The target is a glutamine amidotransferase from the Terrabacteria group.

Target sequence: MKPIIGVIPLWDDEKESIWMLPDYMNVLEDNNAIPIMFPLSTDKTNLDRCYDMVDGILFTGGHDINPKLYNQEKKEVCGVQCDKRDEMESYLFKKAIKDDKPILGICRGIQLFNALLGGTLYQDLPTEHSSEIKHTMIKPYNRGIHSVDILKSTPLYKIIDVDKLSVNSYHHQAIKDLAPSLVANAISEDGLIEAISMPNKKFVMAVQWHPEFLWKNSKENNLIIAEFIKYATK

Starting nanobody binder: QVQLQESGGGLVQPGGSLRLSCAASGSDFEEYVFGWYRQPPGKQREWVATIGIGGFTNYADSVKGRFAISRDNAKNTVYLQMNDLKPEDTAVYYCNAISATDSSWGQGTQVTVSS

The two are predicted to dock like this:
């Protein structure tokens, strides 16, 4: 039976609207899952009902995370937050970890997982981690722009079976201090942690790049999604 | 879990050189990505250099051409050769090691560049 994957909605501040990038949904459907979008809601009763309907959760990209979630003051270089997303996703994440429900984080998602588990973030890479590697690329996003080392003996290495992967990049924040309960799976050539997993769970993984723009032409990026769906399948 | 011990810091005049060492113990050294970071007075910790498992190196723009990171797998030691030092390089320098099972920091070594 195809698993149902709950997908965290995007928020557009200007249009005051919930929206979704098609490839978050398409990559799941192409891997034999049924994607459904959660409401953007902080009502825990409603969230519990939606949570119980899904076999796994995909945490999408989006707004910068509120620095208070990792015990820091907001710097001027930190972008705009979405408080509803922070609250909703914090609730769903905590519930999923407790229940051992499969979850995958993309971009914002890796940052959120780290922050909620006690790690910290760089609030702006150009000012806090200056490097010749560009982490905010220009379109098109369906191409690699820098490399990450895939660490041996990690779940990611077992999934994609390569020592190095060329990835896209569209983020100005990144993991600074890794949460103690997480392990690094991939590291950029300028030392940023770009993939993580949580040991002793069915599937808790996150990546800093955007496999949802790469999967059509990248076997390795598709395998990440396929493995997530595998663990969401009963 | 790897234990990291930095050494080689000190006081040096502008234009001078220092070599920092980071001795690693308790783990498979060759499975780690190593980095040097520094914390200048009154500032947050900033990245300096990374050396990957395969030995490829990358550097922050502010030190490129002046600093060199290296690793000696036989001695379980990572080095940071710092040349043409400037007052702006004054900081506590930290070694960092990351593997599939471990993320560790040393306690730091002070580098002061002053005339």
């Amino acid at each position: 039976m195809k698993p149902i994957i709950g997908v965290i909605p995007l928020w557009d501040d200007e249009k005051e609207s919930i929206w979704m990038l098609p490839d978050y949904m398409n990559v799941l459907e192409d891997n034999n899952a049924i994607p459904i979008m959660f409401p953007l809601s902080t009502d825990k009763t409603n969230l519990d009902r939606c949570y119980d309907m899904v076999d796994g959760i995909l945490f999408t990209g989006g707004h910068d995370i509120n620095p208070k979630l990792y015990n820091q003051e907001k710097k001027e270089v930190c972008g705009v937050q979405c408080d509803k997303r922070d609250e909703m996703e914090s609730y769903l994440f905590k519930k999923a970890i407790k229940d051992d429900k499969p979850i995958l984080g993309i971009c914002r998602g890796i940052q959120l997982f780290n922050a909620l588990l006690g790690g910290t973030l760089y609030q702006d890479l150009p000012t806090e981690h200056s490097s010749e590697i560009k982490h905010t690329m220009i379109k098109p996003y369906n191409r690699g722009i820098h490399s990450v080392d895939i660490l041996k003996s990690t779940p990611l290495y077992k999934i994609i079976d390569v020592d190095k992967l060329s990835v896209n990049s569209y983020h100005h924040q990144a993991i600074k201090d890794l949460a103690p309960s997480l392990v690094a799976n991939a590291i950029s050539e300028d030392g940023l942690i770009e993939a993580i997993s949580m040991p002793n769970k069915k599937f808790v993984m996150a990546v800093q790049w955007h496999p949802e723009f790469l999967w059509k032409n990248s076997k390795e990026n598709n395998l990440i999604i396929a493995e997530f769906i595998k663990y969401a399948t009963k | 879990q790897v234990q990291l011990q930095e050494s080689g810091g000190g006081l040096v005049q502008p234009g001078g050189s220092l070599r920092l060492s980071c001795a690693a113990s308790g783990s498979d050294f060759e499975e780690y990505v190593f980095g040097w970071y520094r914390q200048p007075p009154g500032k947050q910790r900033e990245w300096v250099a990374t050396i990957g498992i395969g030995g490829f190196t990358n550097y922050a723009d502010s030190v490129k051409g002046r600093f060199a990171i290296s690793r000696d797998n036989a001695k379980n030691t990572v080095y940071l050769q710092m040349n043409d030092l400037k007052p702006e390089d004054t900081a506590v320098y930290y070694c960092n090691a990351i593997s599939a099972t471990d993320s560790s920091w040393g306690q730091g070594t002070q580098v002061t560049v002053s005339s």

All structures and binding effects described here were computed, and none has been tested at the bench.

## Candidate 1: A100→Y

The binder's A100, in CDR3, rested against target S153. The A100→Y mutant was predicted to bind far less avidly than the starting design, which remained the incumbent. No reliable pose emerged, so I can only infer that a site suited to a methyl group could not accommodate a phenol ring.

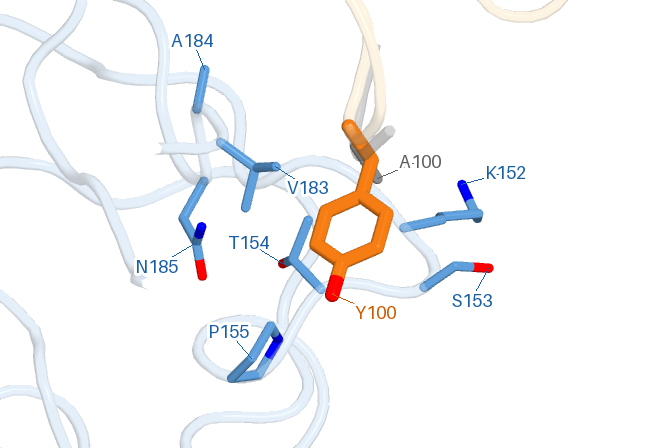
A100→Y near target K152, S153 and T154, with the old side chain gray, the new one orange and target residues blue. Dashes in these pictures mark polar contacts in a single prediction; only those that persist from model to model count as bonds in the text.

## Candidate 2: T50→P

In CDR2, the binder's T50 lay against target G191. Following T50→P, predicted binding was sharply reduced, and the edit was dropped. The nanobody could not be placed with confidence. Proline removes a backbone NH and restricts the chain, which may have distorted this part of the binding surface.

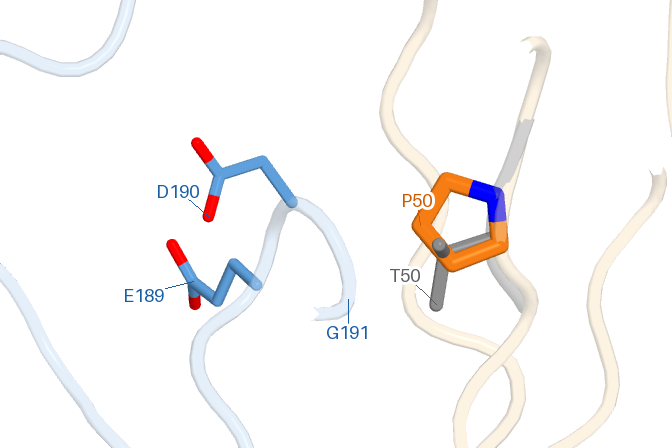
T50→P overlaid on the incumbent's pose, beside target E189, D190 and G191.

## Candidate 3: S99→E

S99 in the binder's CDR3 only grazed target L151 and A184. The computed effect of S99→E was to reduce binding greatly, so the incumbent stood. There was no dependable pose to inspect, but a carboxylate near those nonpolar residues would plausibly lose water without gaining a partner.

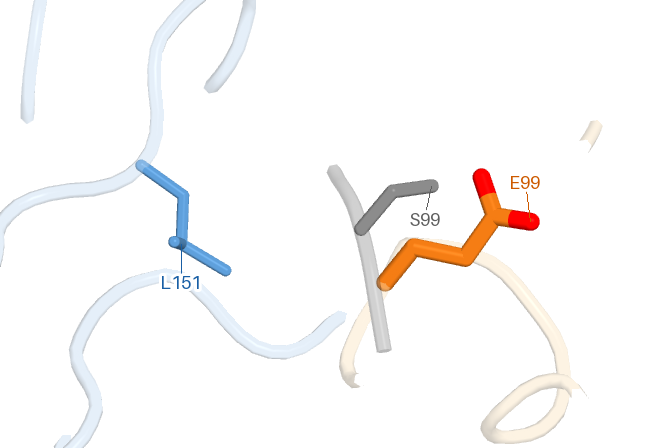
S99→E beside target L151.

## Candidate 4: I98→F

The binder's I98, also in CDR3, made hydrophobic contact with target I187 and I193. With I98→F, modeled affinity fell far below the incumbent's, and isoleucine stayed. The binding geometry became uncertain. Since phenylalanine is hydrophobic too, I suspect the size and rigidity of its ring were the trouble.

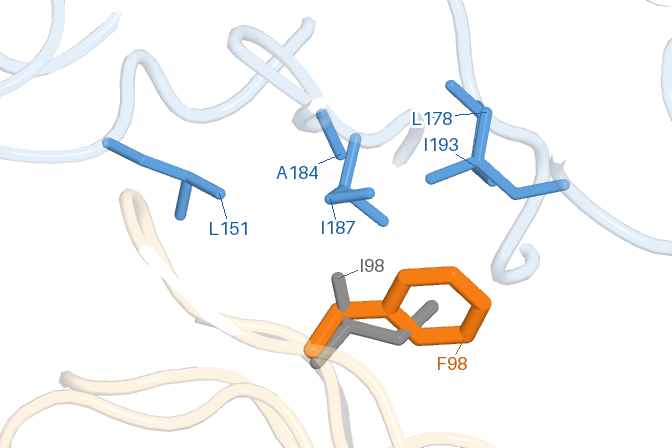
I98→F among target L151, A184, I187 and I193.

## Candidate 5: S99→T

This edit added a methyl group to the binder serine that skimmed target L151 and A184. In predicted binding, S99→T outperformed the incumbent and took its place. Threonine still only brushed the same residues, so the contacts do not explain the gain. Its β-branch may have steadied CDR3 without introducing a charge.

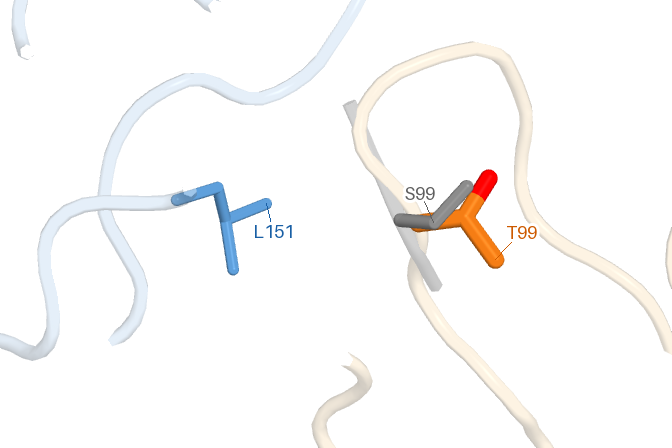
S99→T next to target L151.

## Candidate 6: N58→A

N58 in the binder's CDR2 leaned on target E189 and D190. N58→A improved predicted affinity by a wide margin and joined S99→T in the incumbent. Alanine kept only the D190 contact, while elsewhere binder I53 gained packing against target D149. Trimming a polar side chain beside the acidic loop may have let CDR2 settle more comfortably, with effects beyond the edited site.

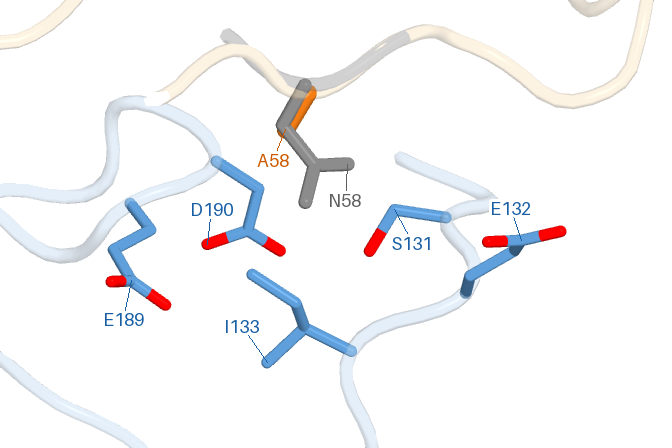
N58→A with target E132, E189 and D190.

## Candidate 7: I53→L

The binder's I53, in CDR2, touched target D149 and made a backbone hydrogen bond to it. The I53→L mutant was expected to bind about as well as the incumbent and was not adopted. Leucine preserved both interactions, as seems reasonable for an isomer with the same backbone and similar bulk.

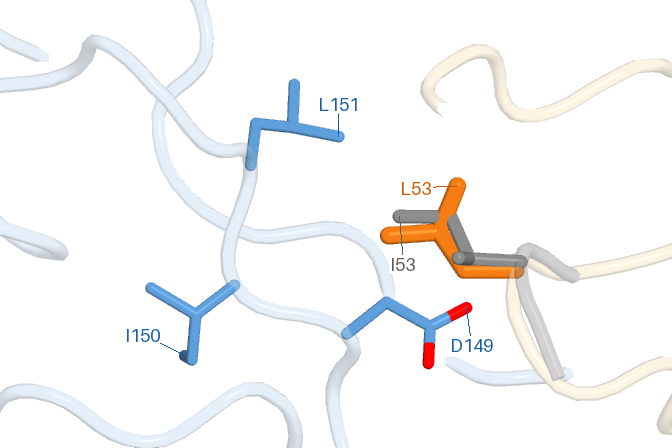
I53→L alongside target D149, I150 and L151.

## Candidate 8: T50→I

In the incumbent, binder T50 now contacted both D190 and G191 of the target. Following T50→I, modeled binding was greatly reduced, and threonine was retained. No trustworthy pose was found. Isoleucine keeps the β-branch but is larger and, like proline, lacks the hydroxyl, suggesting that this spot favors a small polar residue.

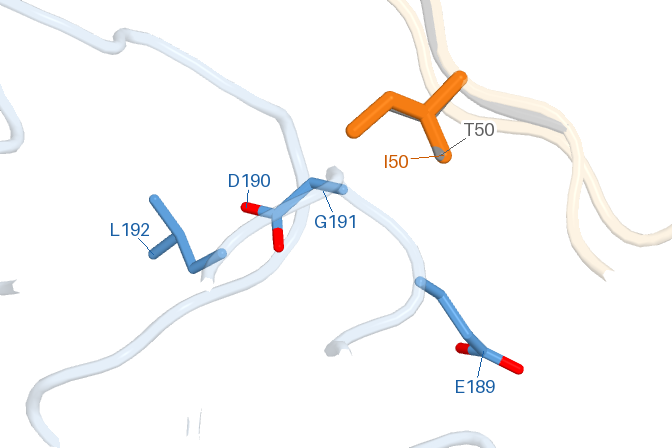
T50→I overlaid on the incumbent's pose, near target D190, G191 and L192.

## Candidate 9: F56→T

The binder's F56, in CDR2, sat against target E189. What F56→T did to predicted binding was improve it, making this candidate the incumbent. Threonine kept the E189 contact and added a hydrogen bond to target K164. Either that bond or the removal of a large nonpolar ring from charged surroundings could have helped; this comparison alone could not separate them.

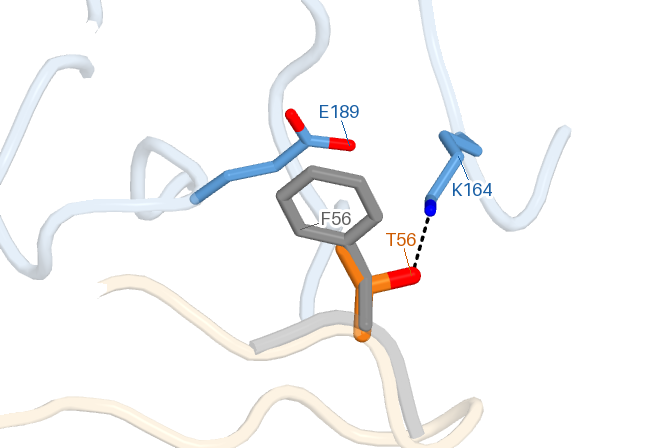
F56→T with target K164 and E189.

## Candidate 10: T99→D

Binder T99 made only glancing contact with target L151 and A184. With T99→D, computed affinity decreased steeply, and the incumbent was kept. Aspartate made the same faint contacts, which leaves them little help in explaining the loss. Taken with glutamate, however, it suggests that negative charge is costly beside this nonpolar patch, whatever the side chain's length.

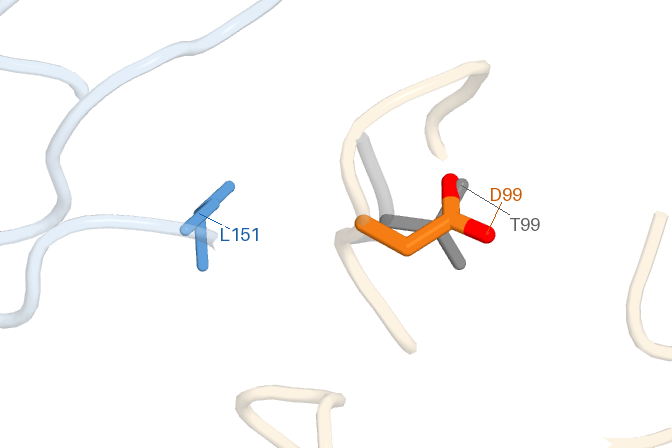
T99→D beside target L151.

## Candidate 11: I53→L with T56 present

I53→L was tried again, now in a binder carrying T56, where I53 still had its packing and backbone hydrogen bond to target D149. The variant's predicted binding roughly paralleled the incumbent's, so isoleucine remained. Leucine held both interactions and also reached target L151, but the extra contact apparently brought no net benefit.

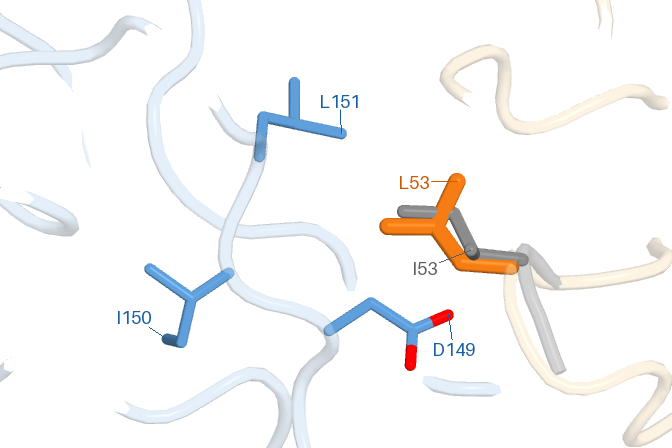
I53→L near target D149, I150 and L151.

## Candidate 12: I98→R

At this stage the binder's I98 was nestled against target I187. I98→R weakened predicted affinity and was set aside. Arginine touched both I187 and I193 of the target, probably through its aliphatic stem. That flexible stem may explain why it did less harm than phenylalanine had, although its charge would suit hydrophobic neighbors poorly.

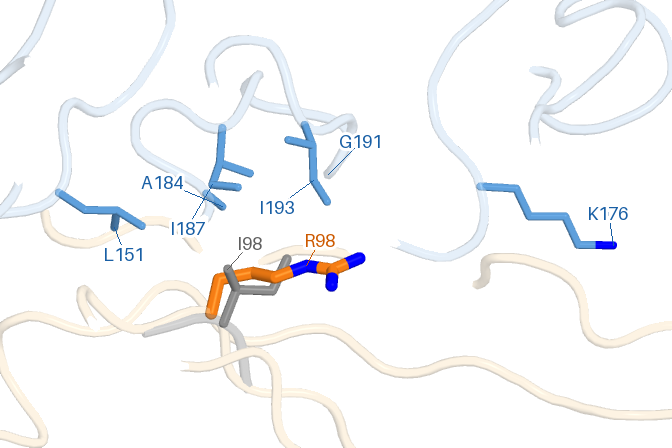
I98→R among target K176, I187 and I193.

## Candidate 13: T56→S

Binder T56 hydrogen-bonded to target K164 and contacted target E189. The T56→S mutant was expected to bind much as the incumbent did, and was not carried forward. Serine retained the E189 contact but lost the hydrogen bond. The earlier gain therefore probably owed more to replacing phenylalanine with something small and polar than to bonding with K164.

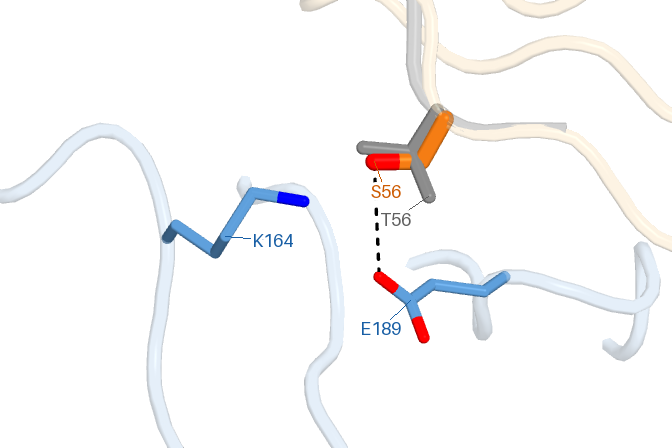
T56→S with target K164 and E189.

## Candidate 14: I53→E

This edit put an acid in place of binder I53, which met target D149 through packing and a backbone hydrogen bond. Following I53→E, predicted binding was much reduced, leaving the incumbent unchanged. No convincing pose remained. Repulsion from D149 is the natural inference, and it fits the tolerance for neutral leucine.

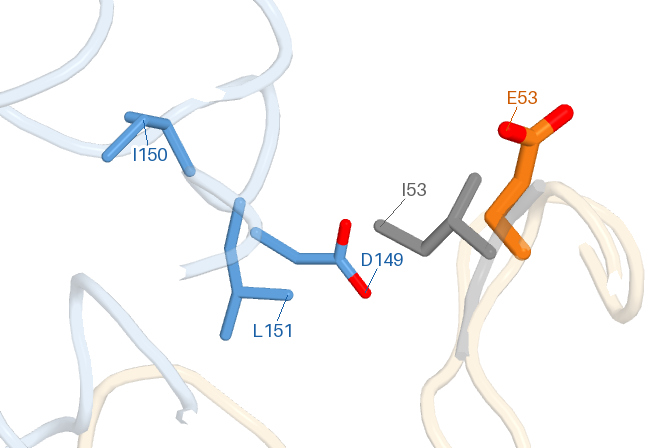
I53→E overlaid on the incumbent's pose, beside target D149, I150 and L151.

## The resulting design and the target's preferences

The best design was candidate 9, carrying F56→T + N58→A + S99→T. It had a confidently modeled interface and was predicted to bind far better than the starting nanobody.

Final sequence: QVQLQESGGGLVQPGGSLRLSCAASGSDFEEYVFGWYRQPPGKQREWVATIGIGGTTAYADSVKGRFAISRDNAKNTVYLQMNDLKPEDTAVYYCNAITATDSSWGQGTQVTVSS

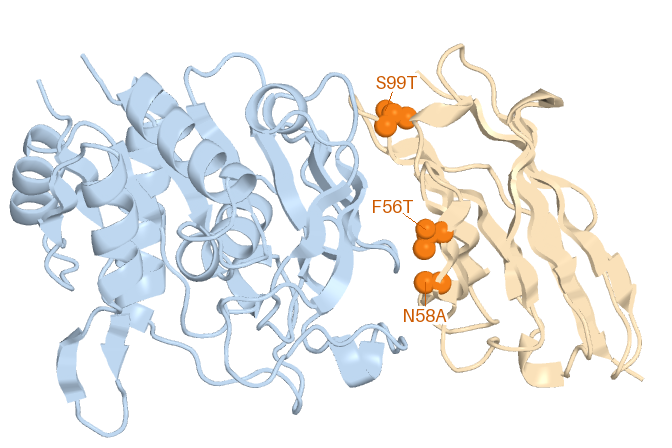
The final complex, with the target pale blue, the binder pale orange and the side chains from F56→T + N58→A + S99→T as orange spheres.

Part of the modeled interface came from the binder's framework: Q44 hydrogen-bonded to target K176, W47 lay against target H129, S131 and D190, D61 hydrogen-bonded to target S130, and K64 formed a salt bridge with target E132. In CDR1, E31 met target K152 and V33 met target I187. None of these was edited, so their preferences remain open.

In the binder's CDR2, the predictions favor small, uncharged residues facing the target's E189–G191 loop: threonine at 50, threonine or serine at 56, and alanine at 58. Isoleucine or leucine suits position 53, beside target D149. In CDR3, they favor isoleucine at 98 against target I187, threonine at 99 near target L151 and A184, and alanine at 100 against target S153. They argue against acids at binder positions 53 and 99, aromatic rings at 56, 98 and 100, arginine at 98, and proline or isoleucine at 50.